The site on this DUF4913 domain-containing protein from Phytoactinopolyspora poses a problem of mixed chemistry. Its helices expose greasy leucine, valine and phenylalanine side chains among acids and bases, so a binder has to cover nonpolar surface without stranding the charges beside it. All structures and outcomes here are computer predictions, with binding judged by a model's score for the interface and never measured.

Target sequence: MLSVADRSRDLDDGPDPGPARPINWDRLSASEAEREWLVLNKWVDWLRSTYNLTDFVVPPYWHRHPALVWELSALHLYWLDAYSGCARDPLNWHREFADSRARLREWVASSGEMSSITWPGESGANTRHDADFVLFVADDVNRRRAAETARHDDGRNPR

Starting binder, a 65-residue miniprotein: MFFFFFDDNSFDDDDDKDILRYYEEKAARFLASLKSSGDDDDDDDEDALLLVAFLEFVARFAERQ

A model of the two together, with the target as the first chain:
């Protein structure tokens, strides 16, 4: 069921066989954001494992850093597109991925978050970021749902 | 269809059931890690709360599917 407060965006997201649309994380509804977070995190786990990325490129708590989120989201959408196009498109994606890795590494290094990504001070540190991700998503979804409710009340336009 | 479009896309699994399964497995791995590190008294209550939050989140996602 479409939310009454949802923009025409959901309608604009109808079946379009063209390239994937970029995700504007500031405009996602609560339910859209929930799904996009879960999809993105699963892909980032795969990316990290498949290409053996270090915490200096994709740190455990990357989801709490907007620049990393926006970059990885764009990289993921391009990856999807690269595997739905011509045979050479995945090689083009690898070229862009190299540039993305350089940007991610630079942003991580300059963020001051390096001190938090290196220490397995507790035995559960590697698994704790998985639980932290779920809590972060739940909070983000709640924030978006509250904003949707506030817009509905401000609109005073029930139908 | 694309050239050799098979199971390679299983890594970009957009099916909601596969998303749900992925996070059920993460919750199971988190639980196993708690049992493994196990009897660390300082973190047991926090870890239990995290696990409950994890399972509740997964259950809510499942209800929407």
């Amino acid at each position: 069921m479409l939310s009454v407060a949802d923009r025409s965006r959901d309608l604009d997201d109808g079946p379009d066989p063209g390239p994937a649309r970029p995700i504007n994380w500031d405009r996602l509804s609560a339910s859209e954001a929930e799904r996009e977070w879960l999809v993105l995190n699963k892909w980032v786990d795969w990316l990290r494992s498949t290409y053996n990325l270090t915490d200096f490129v994709v740190p455990p708590y990357w989801h709490r850093h907007p620049a990393l989120v926006w970059e990885l989201s764009a990289l993921h959408l391009y990856w999807l597109d690269a595997y739905s196009g011509c045979a050479r498109d995945p090689l083009n994606w690898h070229r862009e991925f190299a540039d993305s890795r350089a940007r991610l590494r630079e942003w991580v290094a300059s963020s001051g978050e390096m001190s938090s990504i290196t220490w397995p001070g507790e035995s559960g540190a590697n698994t704790r970021h998985d639980a932290d991700f779920v809590l972060f998503v739940a909070d983000d979804v709640n924030r978006r749902r509250a904003a949707e409710t506030a817009r509905h009340d401000d609109g005073r336009n029930p139908r | 269809m694309f050239f050799f479009f098979f199971d390679d896309n299983s890594f970009d699994d957009d099916d909601d059931k596969d998303i749900l399964r992925y996070y059920e497995e993460k919750a199971a791995r988190f639980l196993a890690s708690l049992k493994s590190s196990g009897d660390d008294d300082d973190d047991d209550d926090e870890d239990a709360l995290l696990l409950v939050a994890f399972l509740e989140f997964v259950a809510r996602f499942a209800e929407r599917q």

The binder meets the site with two helices. Helix 1 lays Ile19, Tyr22 and Tyr23 along the target's Leu38 to Asp45 stretch, while its Lys26 pairs with target Asp45 and Asp130. Helix 2 sets Leu50, Phe54 and Phe57 against the target's Ala131 to Ala138 stretch. Each candidate is made from, and compared with, the working design, meaning the best so far. Replacements always refer to the binder.

## Candidate 1: Phe5Tyr

Phe5Tyr leaves the score essentially level. Position 5 lies in a loop, and neither ring keeps a lasting contact with the target. Although the modelled pose moves, the added hydroxyl finds no steady partner. The starting binder remains the working design.

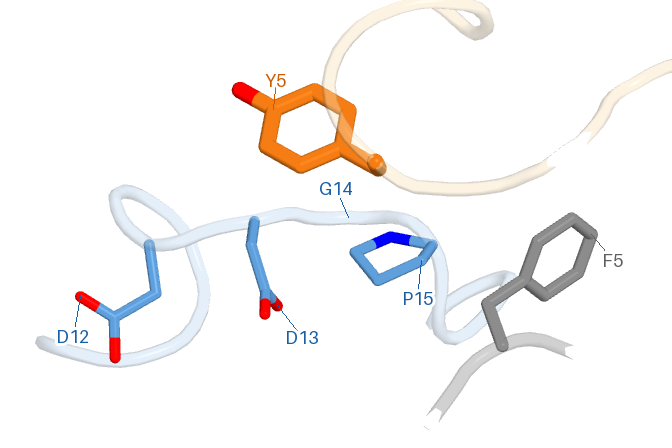
Phe5Tyr near target Asp12 to Pro15, with the old binder overlaid on the new pose, the old side chain gray, the new one orange and target residues blue. Dashes in these pictures mark polar contacts in a single prediction; the discussion ignores those that don't recur across predictions.

## Candidate 2: Tyr23Phe, Leu49Lys, Leu50Val

With Tyr23Phe, Leu49Lys and Leu50Val together, the candidate is superior by the score. On helix 1, Tyr23 hydrogen-bonds to target Asn41 and the backbone of Leu38. Phenylalanine gives up those bonds but still rests against target Leu38 and Phe133, and now Asn41 too. On helix 2, Lys49 grazes target Leu135, where leucine had no steady contact, and the smaller Val50 keeps its predecessor's contacts with target Ala131 and Leu135.

The binder also resettles. Its Arg60 gains a salt bridge to target Glu34, its Asp47 loses one to target Arg128, and its Phe54 leaves target Asp130 and Ala131. The gain may reflect this new seating, but no single replacement can be credited. All three pass into the working design.

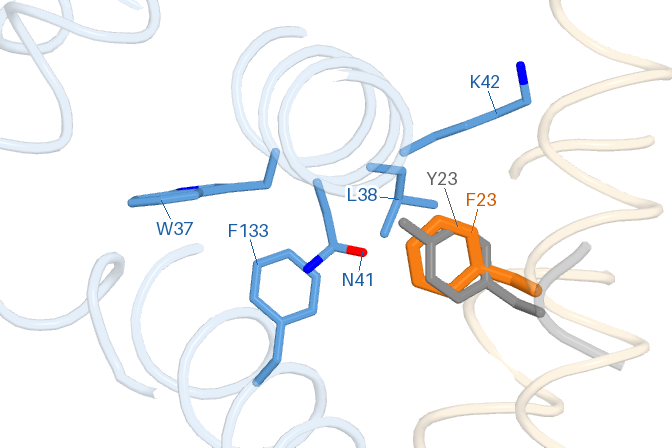
Tyr23Phe among target Trp37, Leu38, Asn41, Lys42 and Phe133.

## Candidate 3: Tyr22Lys, Phe54Leu

Combining Tyr22Lys with Phe54Leu gives a far inferior score. In the working design, Tyr22 on helix 1 lies against target Lys42 and Asp45 and hydrogen-bonds to the latter, while Phe54 on helix 2 covers target Val134. The candidate cannot be placed reliably, so its contacts are unknown. Removing a ring from each helix plausibly costs packing, and the new lysine may be repelled by target Lys42. Neither replacement is kept.

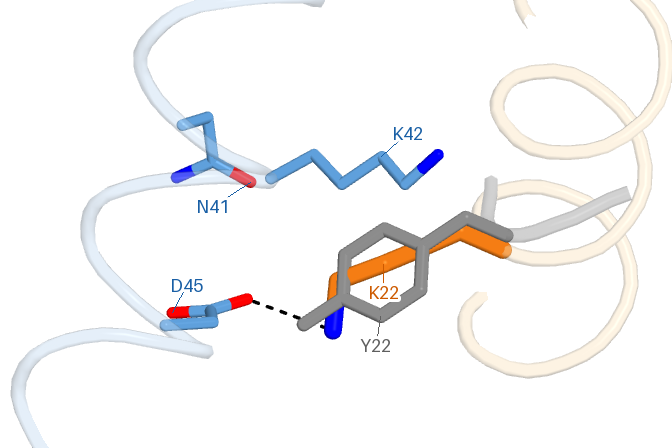
Tyr22Lys beside target Asn41, Lys42 and Asp45.

## Candidate 4: Phe54Ala

Phe54Ala alone is much inferior by the score. Alanine's methyl group hardly reaches target Val134, the pose changes, and binder Phe61 loses its contact with target Arg35. Because this replacement stands alone, it suggests that the bulk of Phe54 helps seat helix 2. Phenylalanine stays.

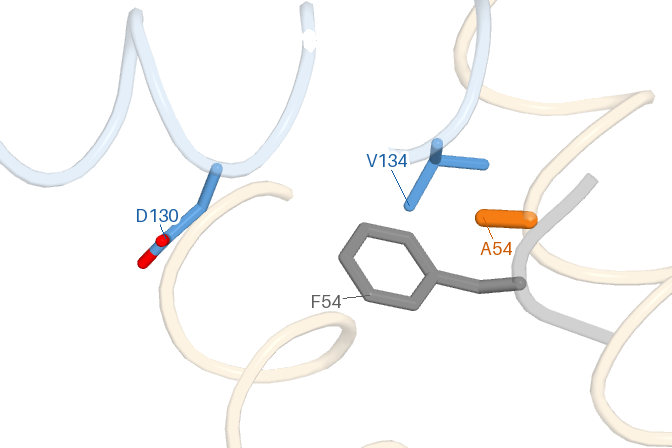
Phe54Ala with target Asp130 and Val134.

## Candidate 5: Phe30Val, Phe57Tyr

The pair Phe30Val and Phe57Tyr proves far inferior. On helix 1, Phe30 rests on target Ala131, whereas valine meets Thr127 instead. On helix 2, Phe57 spans target Glu34, Leu38, Val134, Val137 and Ala138, but tyrosine retains only Glu34. The binder shifts, and its Arg60 loses the salt bridge to that glutamate. A hydroxyl may be hard to bury in so nonpolar a patch, though the loss of the ring at 30 could also be responsible. Both are discarded.

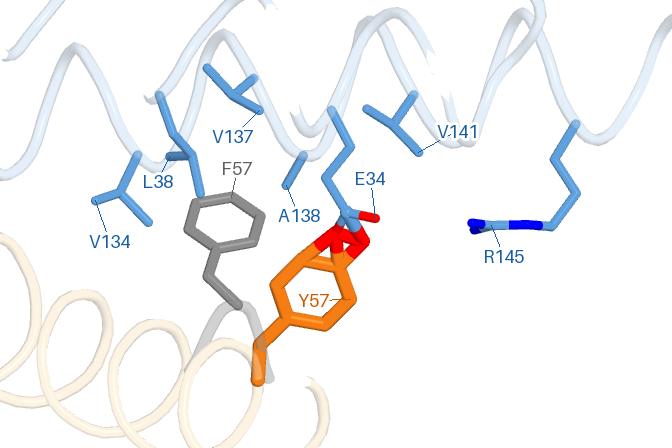
Phe57Tyr near target Glu34, Leu38, Val134, Val137 and Ala138.

## Candidate 6: Lys26Glu, Phe54Tyr

Lys26Glu with Phe54Tyr is also inferior by a wide margin, and yields no trustworthy pose. Lys26 on helix 1 bridges target Asp45 and Asp130, so glutamate would put a negative charge between two others. Tyr54 would bring a polar group toward target Val134. Either could hurt, and the working design keeps both original residues.

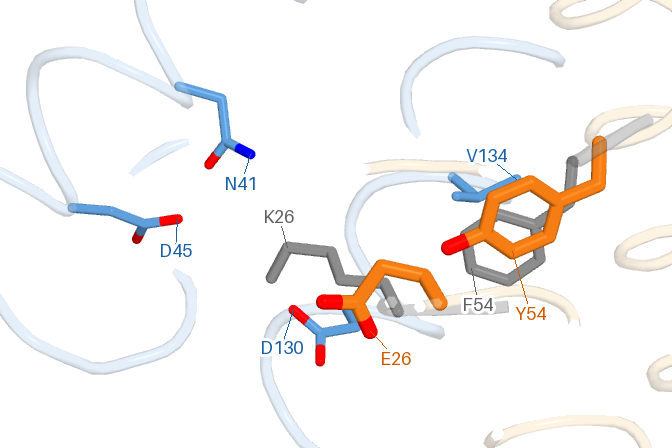
Lys26Glu and Phe54Tyr with target Asn41, Asp45, Asp130 and Val134.

## Candidate 7: Phe23Ile

The score is about the same for Phe23Ile. Isoleucine holds on to target Leu38 but lets go of Asn41 and Phe133. In the adjusted pose, binder Tyr22 picks up a hydrogen bond to target Asn41, which may compensate. A ring appears dispensable at this position, but with nothing gained, Phe23 remains.

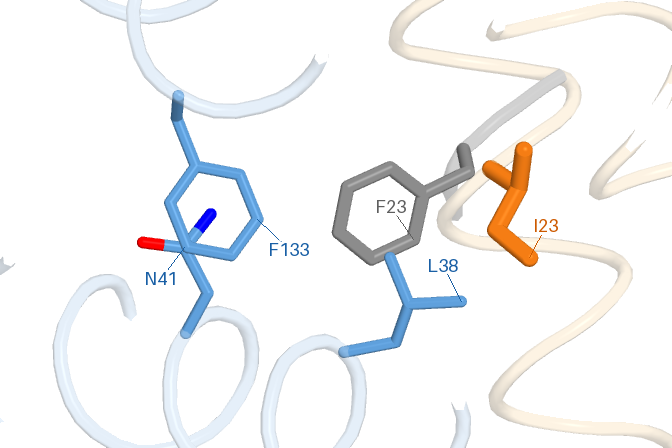
Phe23Ile beside target Leu38, Asn41 and Phe133.

## Candidate 8: Tyr22Arg, Val50Ala

Tyr22Arg and Val50Ala make a far inferior candidate, for which the model finds no dependable placement. Arginine could in principle pair with target Asp45, but it would also bring positive charge close to target Lys42, where tyrosine offers a neutral face. Alanine at 50 would leave less side chain to cover target Ala131 and Leu135. These possible costs cannot be separated, and neither replacement goes forward.

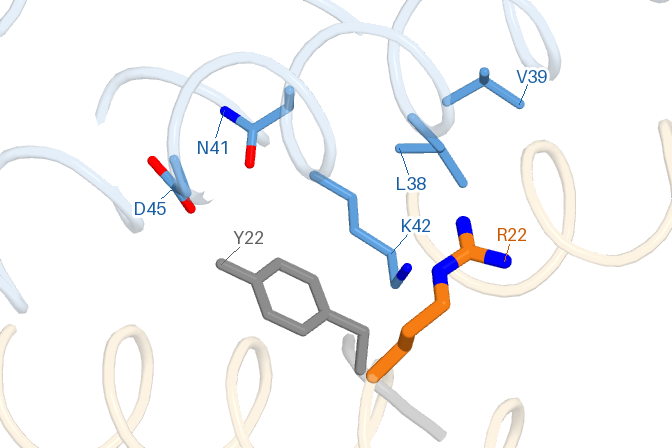
Tyr22Arg overlaid on the earlier design's pose, near target Leu38, Val39, Asn41, Lys42 and Asp45.

## Candidate 9: Lys26Glu, Ser33Ala, Arg64Asn

By the score, the combination of Lys26Glu, Ser33Ala and Arg64Asn is greatly inferior. Its pose is too uncertain to read. Beforehand, Ser33 on helix 1 sits against target Thr127, and Arg64 on helix 2 only brushes target Ser31. Charge reversal between target Asp45 and Asp130 is the likeliest cause, especially as candidate 6 shares it, but it is not isolated in either. The working design is unchanged.

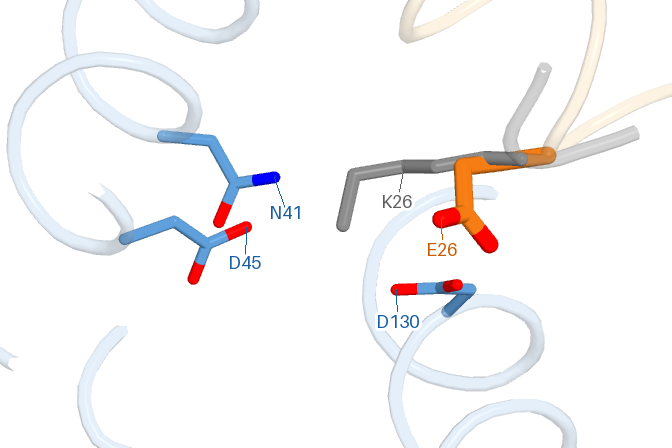
Lys26Glu facing target Asn41, Asp45 and Asp130.

## Candidate 10: Phe57Met

Phe57Met is superior by the score. Where the ring touched target Glu34, Leu38, Val134, Val137 and Ala138, methionine keeps a steady contact only with Leu38. The contacts therefore do not explain the gain. One possibility is that a flexible nonpolar chain fits between the target's helices more easily than a rigid ring. Met57 joins the working design.

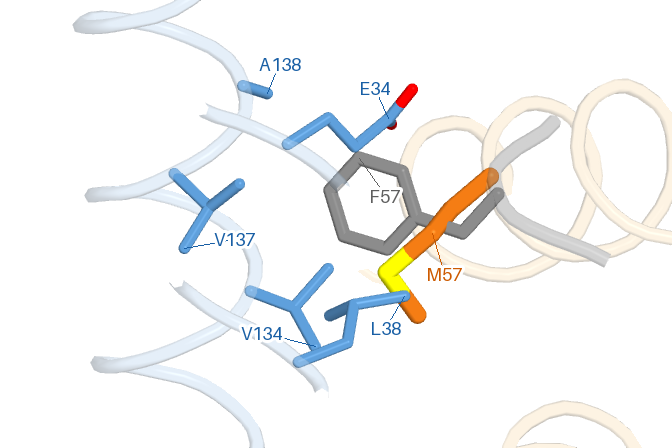
Phe57Met amid target Glu34, Leu38, Val134, Val137 and Ala138.

## Candidate 11: Tyr22Thr, Lys49Val, Val50Ser

A far inferior score follows from Tyr22Thr, Lys49Val and Val50Ser. The short threonine loses target Asp45 and scarcely meets Lys42. Val49, like the lysine before it, only skims target Leu135, and polar Ser50 has just a faint hold on target Ala131 and Leu135. In the displaced pose, binder Lys26 gains a hydrogen bond to target Asn41 and binder Phe54 regains target Asp130 and Ala131. These additions apparently cannot offset thinner packing on both helices, and the candidate is dropped.

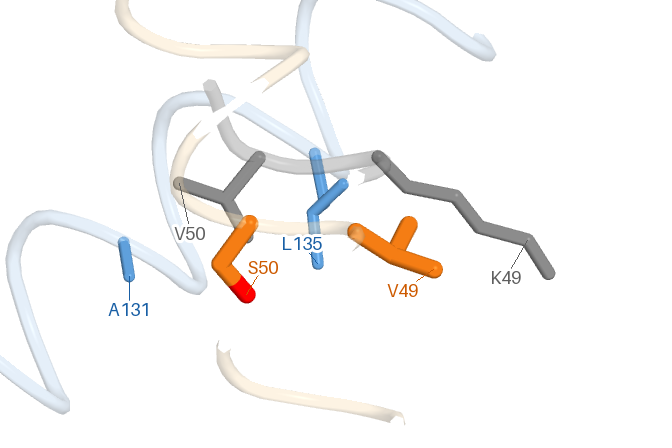
Val50Ser and Lys49Val near target Ala131 and Leu135.

## Candidate 12: Ile19Val, Glu46Arg

Ile19Val paired with Glu46Arg scores as superior. Before the change, Ile19 on helix 1 rests on target Leu38 and Val39; valine, though smaller, contacts Lys42 as well. On helix 2, Glu46 only grazes target Leu135, whereas arginine lies against it, presumably using its long aliphatic stem. Binder Met57 now also reaches target Val134 and Val137, and binder Arg60 leans on target Glu34. The helices seem to fit more closely, although the credit cannot be divided. Both replacements are carried forward.

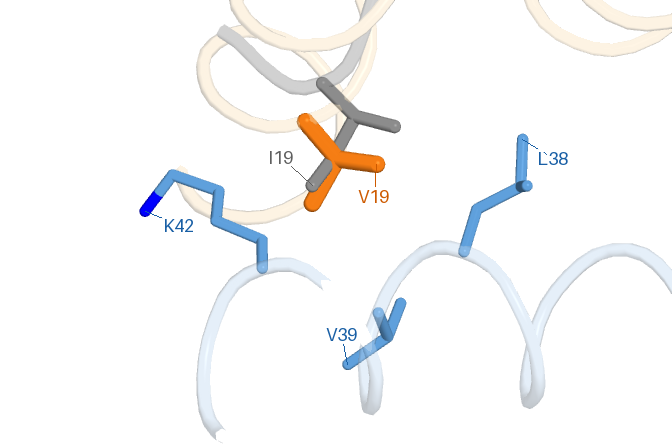
Ile19Val against target Leu38, Val39 and Lys42.

## Candidate 13: Phe5Tyr, Asp39Ser

Phe5Tyr plus Asp39Ser makes no appreciable difference to the score. Both positions are in binder loops, with no persistent target contact before or after. Even removing a charge seems to matter little there, and neither replacement is adopted.

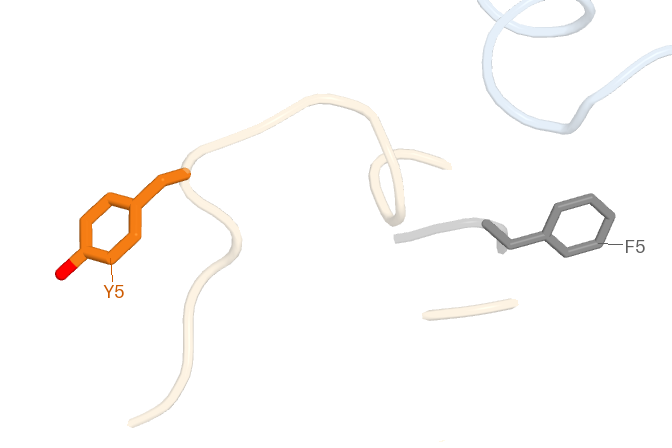
Phe5Tyr with the old binder overlaid on the new pose and no target residue close enough to draw.

## Candidate 14: Phe5Tyr

On its own, Phe5Tyr roughly ties with the working design. The loop residue again stays free of the target. Binder Arg46 slips off target Leu135 without an evident penalty, which hints that this contact is not essential. Phe5 is retained.

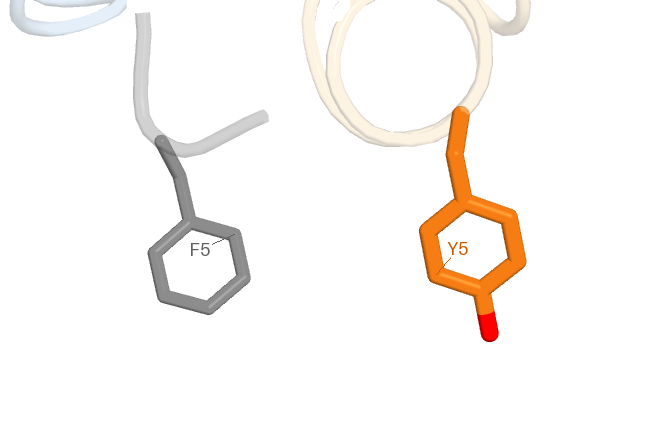
Phe5Tyr alone, with the old binder overlaid on the new pose and no target residue within drawing range.

## Candidate 15: Val50Leu, Met57Phe

Val50Leu and Met57Phe, which restore two starting residues, are far inferior by the score. Leucine contacts target Ala131 and Leu135 just as valine does, and phenylalanine adds target Glu34 to methionine's Leu38, Val134 and Val137. Yet the pose moves. Binder Lys26 and Ser33 gain hydrogen bonds, while binder Val19, Arg46 and Arg60 lose their packing on target Lys42, Leu135 and Glu34, respectively. The bulkier pair may force a poorer seating, consistent with candidate 10. Val50 and Met57 stay.

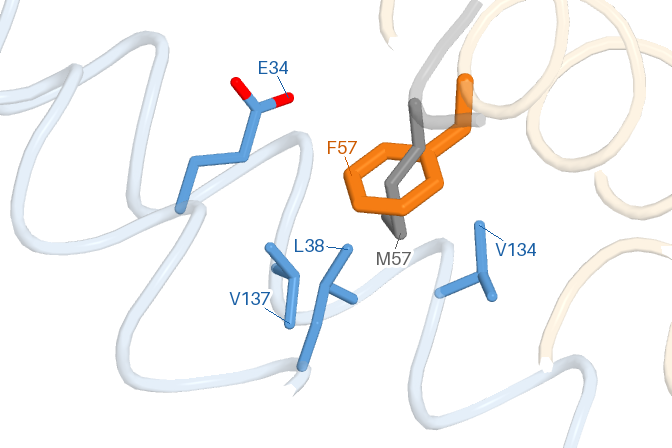
Met57Phe among target Glu34, Leu38, Val134 and Val137.

## Candidate 16: Phe30Leu

The single replacement Phe30Leu is inferior by a large margin. Leucine leaves target Ala131 and makes only glancing contact with Thr127. As the binder moves, its Phe23 loses target Phe133 and its Arg46 loses target Leu135. Valine also missed Ala131 in candidate 5, so the ring's reach or flat shape probably matters beyond simple hydrophobicity. The working design keeps Phe30.

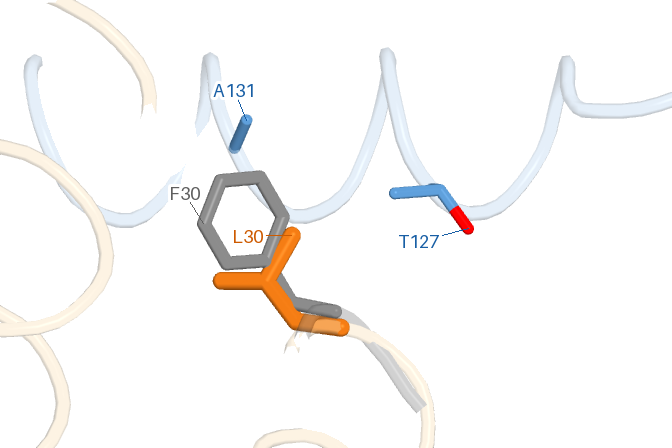
Phe30Leu next to target Thr127 and Ala131.

## Candidate 17: Phe2Asp, Ser10Gly

With Phe2Asp and Ser10Gly, the score stays about even. One adds charge and the other flexibility, but both lie in the binder's N-terminal loop, and neither position engages the target steadily in either form. They are not carried forward.

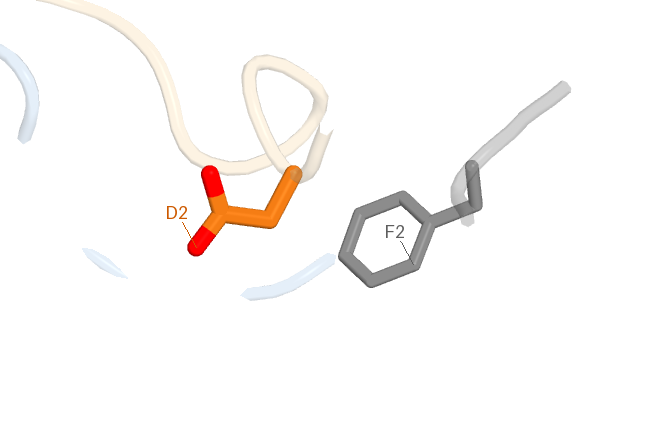
Phe2Asp with the old binder overlaid on the new pose and no target residue near enough to show.

## Candidate 18: Phe11Tyr, Phe61Met

Phe11Tyr with Phe61Met is on a par with the working design. On helix 1, tyrosine loosens the contact that Phe11 makes with target Leu80. On helix 2, methionine preserves Phe61's packing against target Arg35 and Leu38. Both positions appear to tolerate these modest changes, but the working design stays as it is.

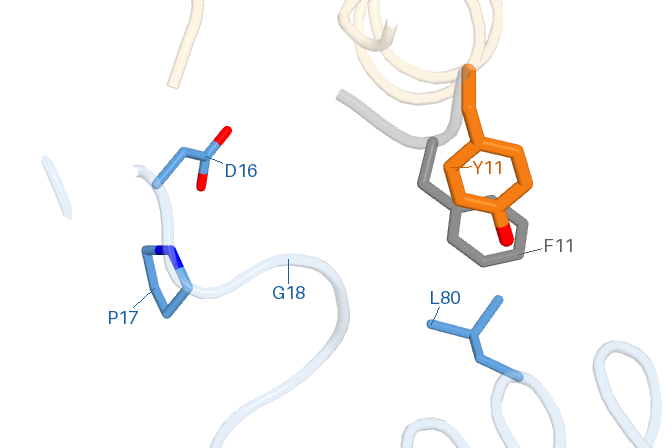
Phe11Tyr near target Asp16, Pro17, Gly18 and Leu80.

## What the target asks of a binder

The best design overall is candidate 12, which carries Ile19Val, Tyr23Phe, Glu46Arg, Leu49Lys, Leu50Val and Phe57Met. Its predicted binding is far superior to that of the starting binder, and its interface is modelled with confidence.

Final sequence: MFFFFFDDNSFDDDDDKDVLRYFEEKAARFLASLKSSGDDDDDDDRDAKVLVAFLEMVARFAERQ

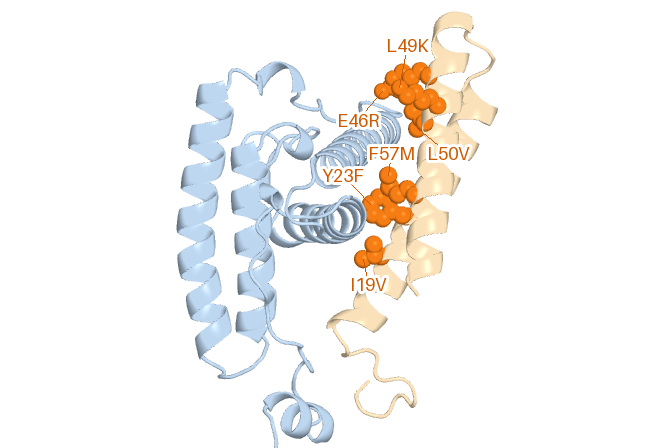
The final complex, with the target pale blue, the binder pale orange and side chains that differ from the start shown as orange spheres.

The predictions favor phenylalanine at binder positions 30 and 54, covering target Ala131 and Val134, and flexible methionine at 57, against target Leu38, Val134 and Val137. Single replacements support each of these choices. They also favor compact valines at 19, over target Leu38 and Val39, and at 50, over target Ala131 and Leu135, though that evidence comes from combinations. Position 23 accepts either phenylalanine or isoleucine against target Leu38.

Around this nonpolar core, the favored design keeps Tyr22 against target Lys42 and Asp45, and Lys26 between target Asp45 and Asp130. Every candidate that alters either is far inferior, although always with other replacements present. Binder Asp16 and Arg60 add salt bridges to target Arg35 and Glu34, whose importance is untested.

The predictions argue against smaller side chains at 30 or 54 and against restoring bulk at 50 and 57 together. Less directly, they discourage an acid at 26, a basic or short residue at 22, alanine or serine at 50, and tyrosine at 54 or 57. The loop replacements tried offer no gain, so the predictions favor attention to the shape and charge of the two helical faces.